# Nanobody substitutions against an Oceanospirillum protein

The target was the pyridoxamine 5'-phosphate oxidase N-terminal domain-containing protein from Oceanospirillum.

Target sequence, possibly a single domain: MSLSLSEVQIEQQAFRAQCQSLVLSTLNEHQCPETSYAPFVTDDAGNHYIFVSELAAHTRHLLANQKVSWMLIADEQDTRQIFARRRFTCLGRAEVISRDAPEYSPRLEQMQAQFGEIIDLLKSLNDFYLIKLCPTQATYVRGFGQAYRLTGEGLNDIEHLQRS

Starting nanobody, numbered sequentially along the chain: QVQLVETGGGLVQAGGSLRLSCATSGFTISNYSTGWYRQAPGKERELVASILSTGRTQYADSVKGRFTISRDNAKNTISLEMNSLKPDDTAVYYCNILRLGRDAEWNWGQGTQVTVSS

Here is the predicted structure of the unmutated complex.
């Protein structure tokens, strides 16, 4: 049976909850895209948070240019057809969360609960930044001909992408 | 095999309370998205409440503040505490476990009837 749009919404949320890391695309100083990787956690509004060192190029890129794209993607071994690999791709903006912001400590506590004591070490380092990735749109792919666009506040608006 | 068995339904007066329980077997429910759905006659099945594998919950607007979903990972049970029931809550309630691997497996119980009389 085909899923309703509301069921696809539940499925993409469940998929994102199973993921622990994302593929990141940032713009360097020459406006060229660069690909990288970061572990993440999410909030209830669908934003993804990464905790990254200034030693990594993607951190310096995001401090200089807030434009960002990122992807959560299933493992290849969990994929029946490689051309239709399950994935969730976002386009949006990066926002640095100040150490003084009220959401800073709760978010790091969430990361510690998920990733363990390594977070305690990293937060003691001066070159780490908490960066919020705020999607303006996303695409969820679950199979051939099964791509969906998500938009709006909290990515609550969903439509099936198909030829018109 | 995945088995899901709902209990706790019945007839209740408006304003009353019920607690639904879903006994599951064959897996560890903390690894999956779990939830309660309902279907009234002539209507499509709708989400009532869900718990993601992370523990994050969400609720349909129509039940916020009245219903509470919970899970007991040690007992492999998913529960729905329903308070301040209204006639519009009358439906068959289904528990669900969504397993995402190579395929999306939407696993449903057989349902339990909830009837709220005025």
């Amino acid at each position: 049976m085909s899923l309703s749009l509301s069921e696809v919404q539940i499925e993409q949320q469940a998929f994102r909850a199973q993921c622990q890391s994302l593929v990141l695309s940032t713009l360097n100083e020459h406006q060229c895209p660069e690909t990288s990787y970061a572990p993440f956690v999410t909030d209830d509004a669908g934003n993804h948070y990464i905790f990254v060192s200034e030693l990594a190029a993607h951190t310096r890129h995001l401090l200089a240019n807030q434009k960002v794209s990122w992807m959560l993607i299933a493992d290849e071994q969990d994929t029946r057809q490689i051309f239709a690999r399950r994935r969730f791709t976002c386009l949006g903006r990066a926002e640095v969360i100040s150490r003084d912001a009220p959401e800073y400590s709760p978010r790091l506590e969430q990361m510690q609960a998920q990733f363990g004591e390594i977070i305690d070490l990293l937060k003691s380092l001066n070159d780490f930044y908490l960066i919020k990735l705020c999607p303006t749109q996303a695409t969820y792919v679950r199979g051939f001909g099964q791509a969906y666009r998500l938009t709006g506040e909290g990515l609550n608006d969903i439509e099936h992408l198909q030829r018109s | 095999q995945v088995q899901l068995v709902e209990t706790g339904g019945g007839l209740v007066q408006a304003g009353g309370s019920l607690r639904l329980s879903c006994a599951t077997s064959g897996f560890t429910i903390s690894n999956y998205s779990t939830g309660w759905y309902r279907q009234a006659p002539g209507k499509e099945r709708e989400l009532v409440a869900s718990i993601l594998s992370t523990g994050r919950t969400q609720y349909a607007d129509s039940v916020k503040g009245r219903f509470t979903i919970s899970r007991d990972n040690a007992k492999n049970t998913i529960s729905l505490e329903m308070n301040s029931l209204k006639p519009d809550d009358t439906a068959v309630y289904y528990c669900n476990i969504l397993r995402l691997g190579r395929d999306a497996e939407w696993n449903w119980g057989q349902g339990t009837q909830v009837t709220v009389s005025s």

The structures and binding effects described here may be plausible, but all were computed and none measured.

## CDR3 and the target helix

The first design carried p.Leu100Lys in the binder's CDR3, where leucine lay against target Glu11, Ala14, Phe15 and Gln18 and hydrogen-bonded to Gln18 through its backbone. It scored far below the starting nanobody, and no reliable binding arrangement emerged. Although lysine might seem a good partner for target Glu11, its charge was probably a poor match for the nonpolar Ala14 and Phe15.

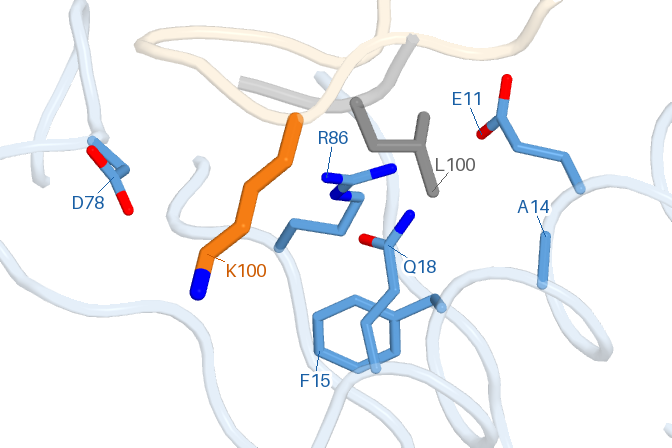
Substitution p.Leu100Lys, with the old side chain gray, the new one orange, and target residues including Glu11, Ala14, Phe15 and Gln18 blue. Throughout, dashed lines are the polar contacts of just the one model drawn; the description keeps to bonds found in a majority of the models.

The next design paired p.Leu100Lys with p.Leu52Thr, which shortened a CDR2 side chain resting on target Gln13. This too came out far behind the start in the prediction, without a dependable placement. Lysine alone had been enough for a large loss, so the effect of threonine could not be judged.

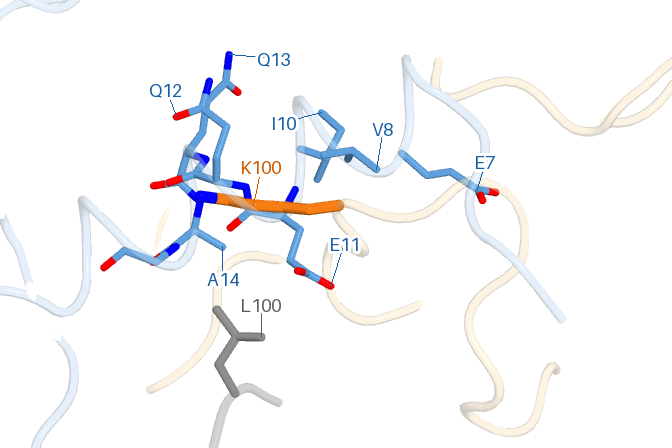
Substitution p.Leu100Lys, overlaid on the earlier design's pose, with target residues including Glu7, Glu11, Ala14 and Phe15.

Two aromatic rings entered CDR3 with p.Arg102Trp and p.Ala104Tyr. Binder Arg102 had hydrogen-bonded to the backbone of target Gln77 and touched Asp78, while binder Ala104 only grazed target Glu11, Arg86 and Arg142. The design greatly underperformed the start in silico, and its position on the target was uncertain. Removing a positive charge beside Asp78 or crowding the space around the alanine could each have been responsible.

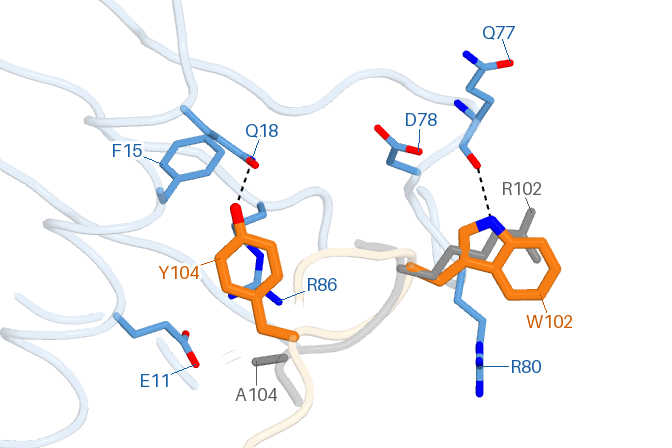
Substitutions p.Arg102Trp and p.Ala104Tyr, with target residues including Glu11, Gln77, Asp78 and Arg86.

With p.Trp106Phe, a smaller ring replaced the CDR3 tryptophan that covered target Leu3, Glu7, Ile10 and Glu11. The result was inferior to the start by the score. Phenylalanine reached only Leu3 and Glu7. Elsewhere, binder Tyr37 and Ala104 picked up target Glu7 and Glu11 respectively, while binder Thr54 left target Ala17. The broader indole seemed better able to span this stretch of helix.

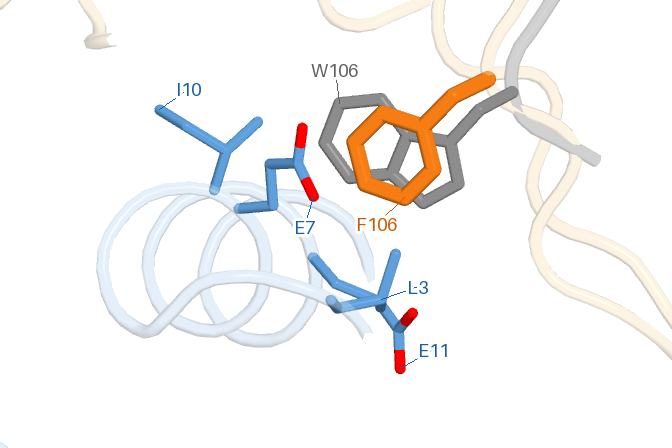
Substitution p.Trp106Phe beside target Leu3, Glu7, Ile10 and Glu11.

Substitution p.Leu100Phe put a ring in place of the leucine contacting target Glu11, Ala14, Phe15 and Gln18. It came out ahead of the start in the prediction and became the best design so far. Phenylalanine kept those neighbours and reached target Arg86, though the backbone hydrogen bond to Gln18 disappeared. Binder Tyr37 now met target Ile10, binder Leu98 met target Ala14, and binder Ser53 hydrogen-bonded to the backbone of target Ala17. The larger nonpolar side chain probably filled the site more fully, and these gains apparently outweighed a lost salt bridge between binder Arg45 and target Glu7.

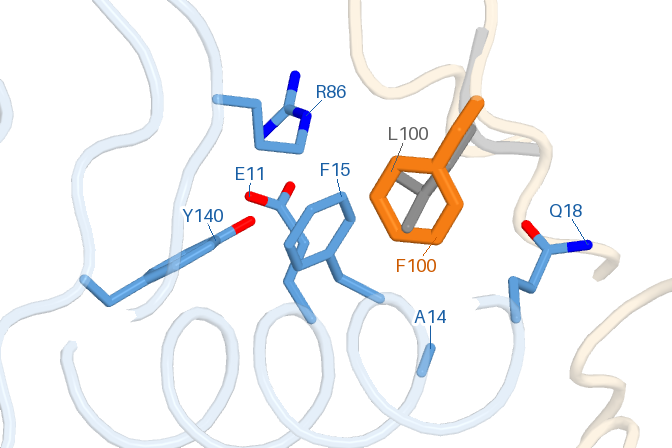
Substitution p.Leu100Phe among target Glu11, Ala14, Phe15, Gln18, Arg86 and Tyr140.

On that background, p.Ser53Thr altered the CDR2 residue bonded to target Ala17, and p.Phe100Leu removed the ring that reached target Arg86. The pair scored below the best design so far. Threonine preserved the hydrogen bond. Leucine regained its backbone bond to target Gln18 but fell short of Arg86, and binder Leu98 and Ala104 lost target Ala14 and Glu11 respectively. Given the preceding single substitution, losing the ring was the likelier cause, although threonine was never tested alone.

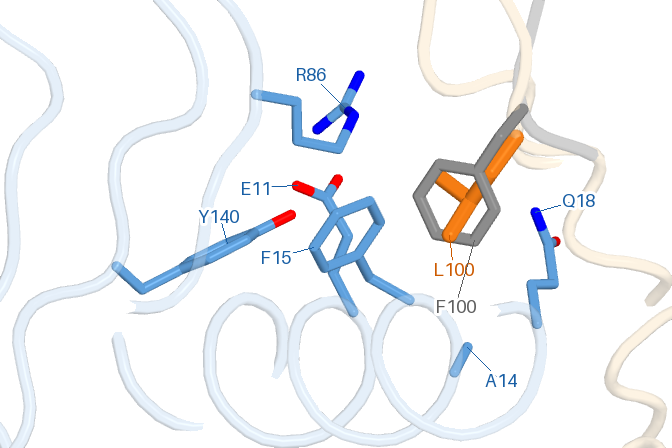
Substitution p.Phe100Leu among target Glu11, Ala14, Phe15, Gln18, Arg86 and Tyr140.

One position along CDR3, p.Gly101Pro replaced a glycine that only brushed target Asp78. This was expected to reduce affinity sharply relative to the best design so far, and the model gave no trustworthy complex. With so little direct contact at stake, proline's restricted backbone may have disturbed the loop presenting binder Phe100.

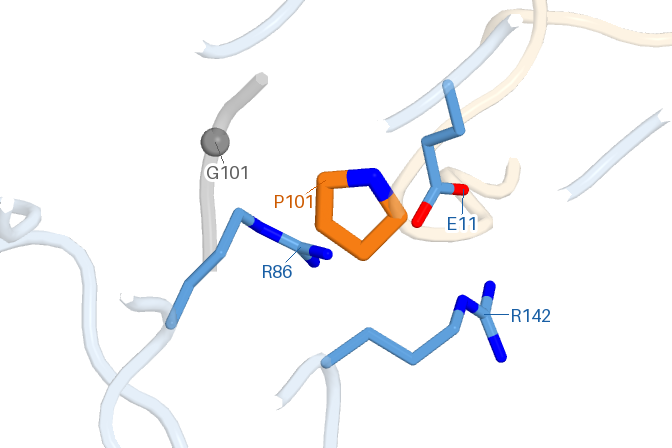
Substitution p.Gly101Pro, overlaid on the earlier design's pose, with target Glu11, Arg86 and Arg142.

## CDR2 and its CDR3 neighbours along the helix

Substitution p.Leu52Arg introduced a charge in CDR2, where the leucine now rested on target Ala17. The design was far inferior by the score to the best design so far. Arginine made only glancing contact with target Gln13, binder Gln58 lost its hydrogen bond to that residue, and binder Ser33 came away from target Ala14. A long, charged side chain probably could not settle against this alanine-bearing face of the helix.

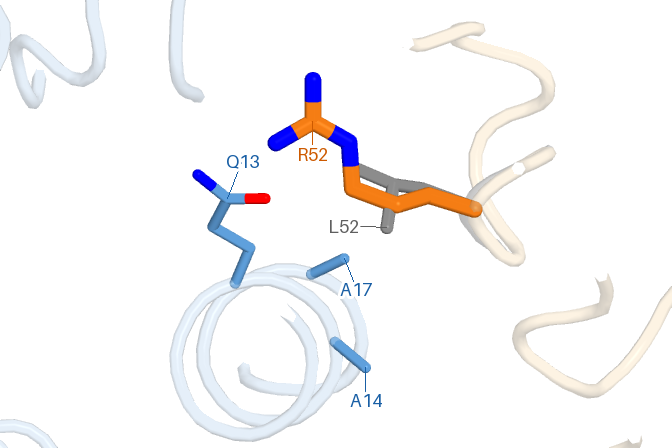
Substitution p.Leu52Arg facing target Gln13, Ala14 and Ala17.

The same leucine on target Ala17 became aromatic in p.Leu52Phe. This design outperformed the best design so far in silico, so binder Phe52 was carried forward alongside Phe100. The ring lay across target Ile10, Gln13 and Ala14. Binder Arg56 gained a hydrogen bond to Gln13, while binder Tyr37 gave up Ile10. A flat hydrophobic group likely suited the site because it could cover adjacent helical turns without burying a charge.

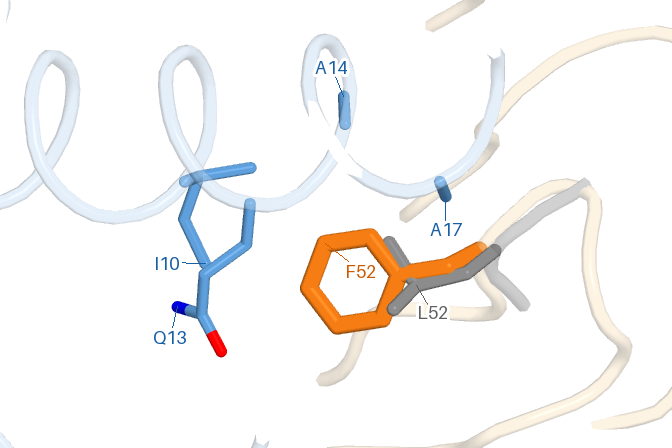
Substitution p.Leu52Phe facing target Ile10, Gln13, Ala14 and Ala17.

Next came p.Arg56Lys with p.Phe100Asn. The arginine had bonded to target Gln13 and leaned on Asp44, and the phenylalanine had occupied the patch around target Ala14 and Phe15. The design scored far below the best design so far and could not be placed with confidence. Putting a small polar group at binder position 100 was a plausible cause, but the lysine may also have contributed.

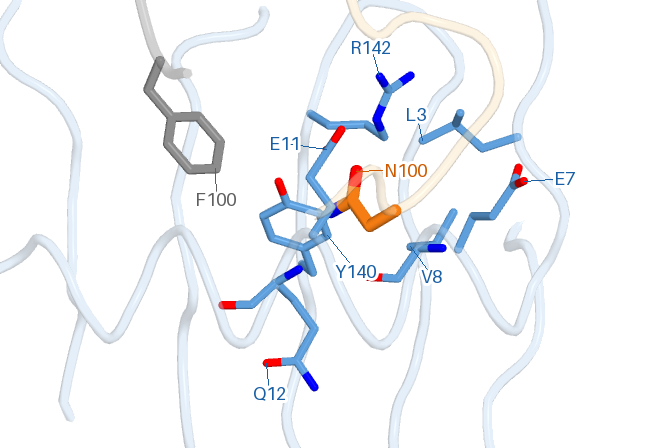
Substitution p.Phe100Asn, overlaid on the earlier design's pose, with target residues including Glu7, Glu11, Tyr140 and Arg142.

Substitution p.Trp106Phe was then tried in the newer background, where tryptophan hydrogen-bonded to target Glu11 as well as covering Leu3, Glu7, Ile10 and Glu11. The prediction put it far behind the best design so far. Phenylalanine retained Leu3, Glu7 and Glu11 but lost Ile10 and the hydrogen bond. It had missed Ile10 in both backgrounds, and the larger penalty here may have reflected its lack of an indole NH to donate that bond.

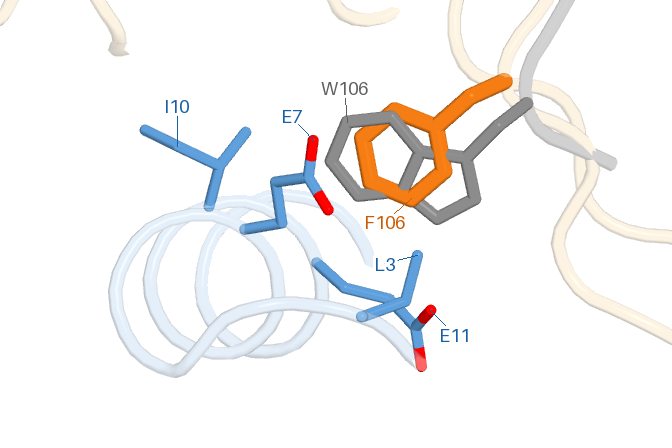
Substitution p.Trp106Phe with target Leu3, Glu7, Ile10 and Glu11.

Another design combined p.Ser50Thr and p.Arg56Phe in CDR2. The serine had scarcely reached target Ile10, while the arginine bonded to target Gln13 and touched Asp44. Together they were expected to enhance affinity over the best design so far, and both were kept. Threonine remained at the fringe of Ile10, whereas phenylalanine lay along target Thr42, Asp43 and Asp44, where a strand runs into a loop. Broad contact from a rigid ring may have been worth more than arginine's polar interactions, even beside acidic residues, but neither substitution was isolated.

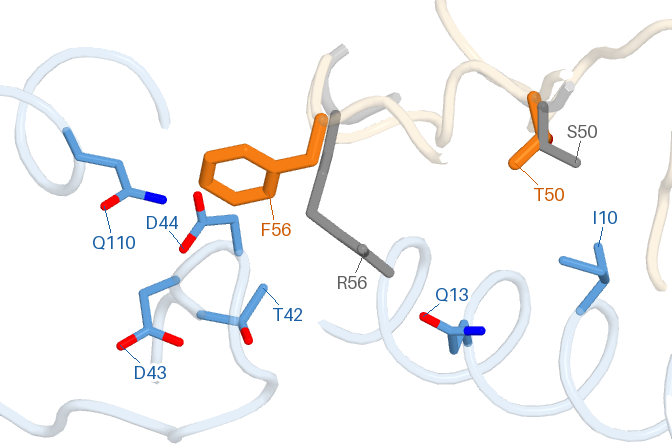
Substitutions p.Arg56Phe and p.Ser50Thr, with target residues including Ile10, Gln13, Thr42, Asp43 and Asp44.

## Positions around target Ala14

In p.Phe100Pro, proline replaced the ring touching target Glu11, Ala14, Phe15, Gln18 and Arg86. In silico, it underperformed the updated best design so far by a wide margin. Proline held Ala14, Phe15 and Gln18 but lost Glu11 and Arg86, while binder Leu98 gained target Ile10. Nonpolar character alone appeared insufficient at this position, as proline offered less reach and also constrained the backbone.

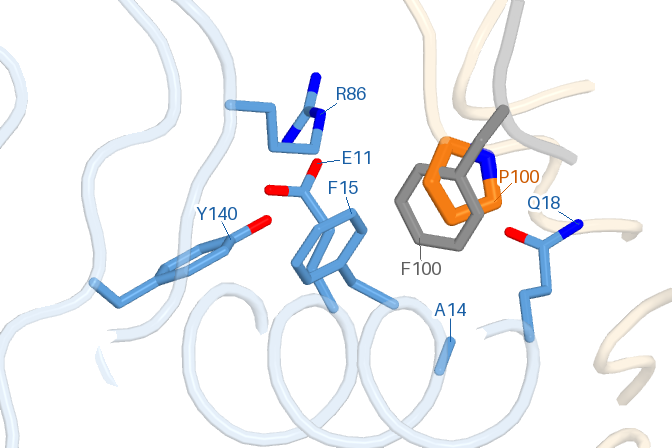
Substitution p.Phe100Pro among target Glu11, Ala14, Phe15, Gln18, Arg86 and Tyr140.

The reversion p.Phe52Leu, at the ring covering target Ile10, Gln13 and Ala14, was joined by p.Arg102Tyr, at the arginine beside target Asp78. The pair was much inferior by the score to the best design so far, leaving no well-defined complex. Leucine had already scored below phenylalanine at binder position 52, and removing the charge near Asp78 may have added to the cost.

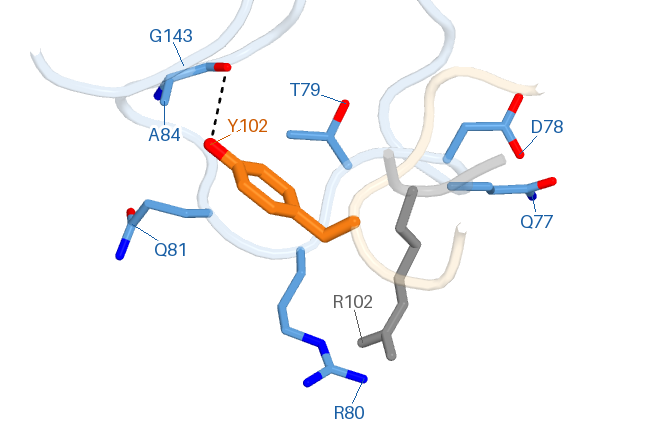
Substitution p.Arg102Tyr near target residues including Gln77, Asp78, Thr79 and Arg80.

Together, p.Phe100Leu and p.Gly101Phe moved the aromatic ring one residue along CDR3, from the site at target Ala14 and Phe15 to a position that only skimmed target Asp78. This design came out far behind the best design so far in the prediction, with its binding mode unresolved. The ring apparently could not do the same job from next door, and losing glycine's flexibility may have compounded the change.

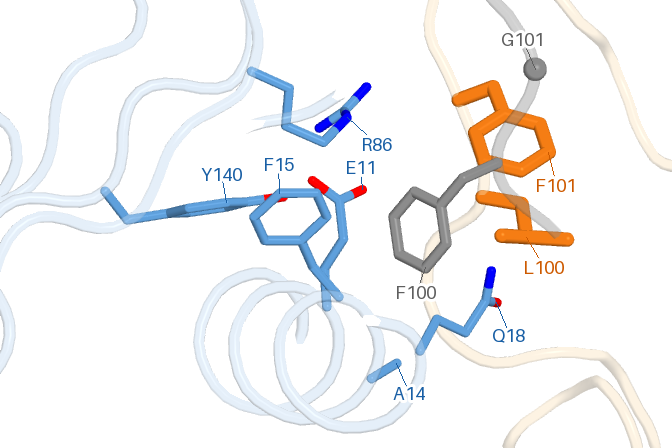
Substitutions p.Phe100Leu and p.Gly101Phe, overlaid on the earlier design's pose, with target residues including Ala14, Phe15 and Arg86.

Substitution p.Phe52Gly removed the side chain lying on target Ile10, Gln13 and Ala14, while p.Arg99Phe changed a CDR3 residue with no consistent target contact. The combination scored far below the best design so far and yielded no convincing placement. Uncovering the helix was the simplest explanation, though an effect of binder position 99 on loop shape could not be excluded.

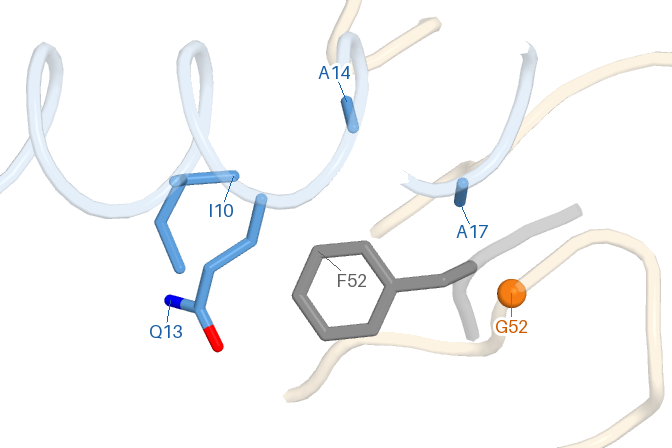
Substitution p.Phe52Gly, overlaid on the earlier design's pose, with target Ile10, Gln13, Ala14 and Ala17.

## CDR3 and the target loop at Asp78 and Arg80

With p.Asp103Leu, a nonpolar side chain replaced the binder aspartate that formed a salt bridge to target Arg80. It was expected to reduce affinity compared with the best design so far. Leucine only grazed target Arg80 and Arg86, which suggested that it gave up a charge pair without finding useful hydrophobic contact in return.

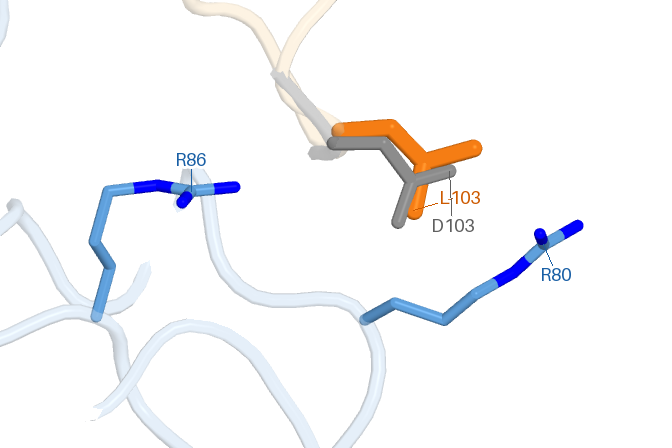
Substitution p.Asp103Leu near target Arg80 and Arg86.

Substitution p.Gly101Pro was also made in this background, where glycine still made only faint contact with target Asp78. It underperformed the best design so far in silico, though less severely than in its earlier comparison. Proline touched Asp78 just as lightly, so the contacts did not explain the loss. Backbone restriction remained a possible reason.

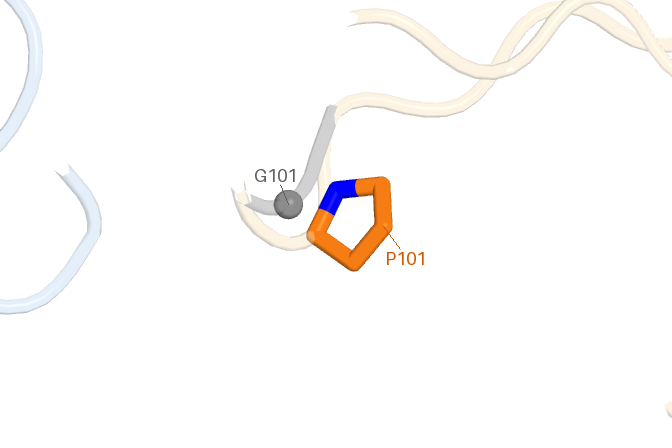
Substitution p.Gly101Pro, with no target residue near enough to be drawn.

## The interface as a whole

The best design overall carried p.Ser50Thr, p.Leu52Phe, p.Arg56Phe and p.Leu100Phe. It scored far above the starting nanobody, and its interface was predicted with confidence.

Final sequence: QVQLVETGGGLVQAGGSLRLSCATSGFTISNYSTGWYRQAPGKERELVATIFSTGFTQYADSVKGRFTISRDNAKNTISLEMNSLKPDDTAVYYCNILRFGRDAEWNWGQGTQVTVSS

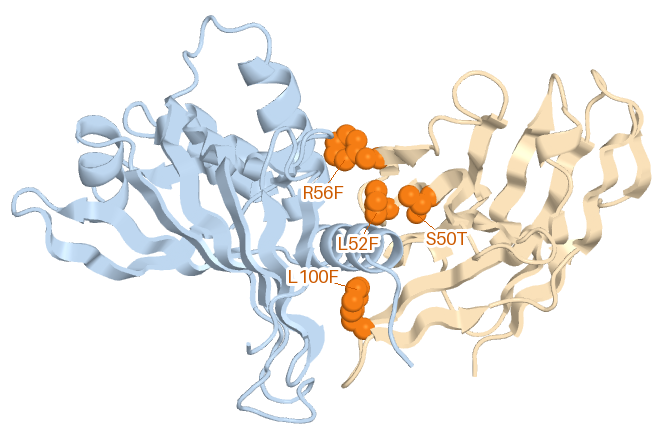
The whole final complex, with the target pale blue, the binder pale orange, and side chains that differ from the start as orange spheres.

The predictions favored broad aromatic coverage of the target helix from Glu7 to Gln18. Binder Phe52 covered target Ile10, Gln13 and Ala14, and binder Phe100 extended from the patch around target Phe15 to Arg86. Each scored above leucine as a single substitution. At binder position 106, tryptophan was preferred to phenylalanine, probably for its reach to target Ile10 and its hydrogen bond to Glu11. Binder Phe56, lying along target Thr42 to Asp44, was favored in company with binder Thr50.

Polar contacts surrounded this core. The predictions supported an acidic residue at binder position 103, opposite target Arg80. Binder Arg102 beside target Asp78 also seemed worth keeping, although it was only ever replaced in double substitutions. In the final model, binder Arg45 again formed a salt bridge with target Glu7, and binder Ser53 and Gln58 hydrogen-bonded to target Ala17 and Gln13 respectively, but none of these was tested alone.

The predictions disfavored positive charge or smaller side chains at binder positions 52 and 100, proline at 100 or 101, a smaller ring at 106, and leucine in place of the acid at 103. Designs adding rings at 99, 101, 102 or 104 all scored far lower, though each also carried a second substitution. Overall, they favored aromatic side chains where the binder already lay against the target, with glycine retained at 101 and the charged residues of CDR3 left facing the target loop.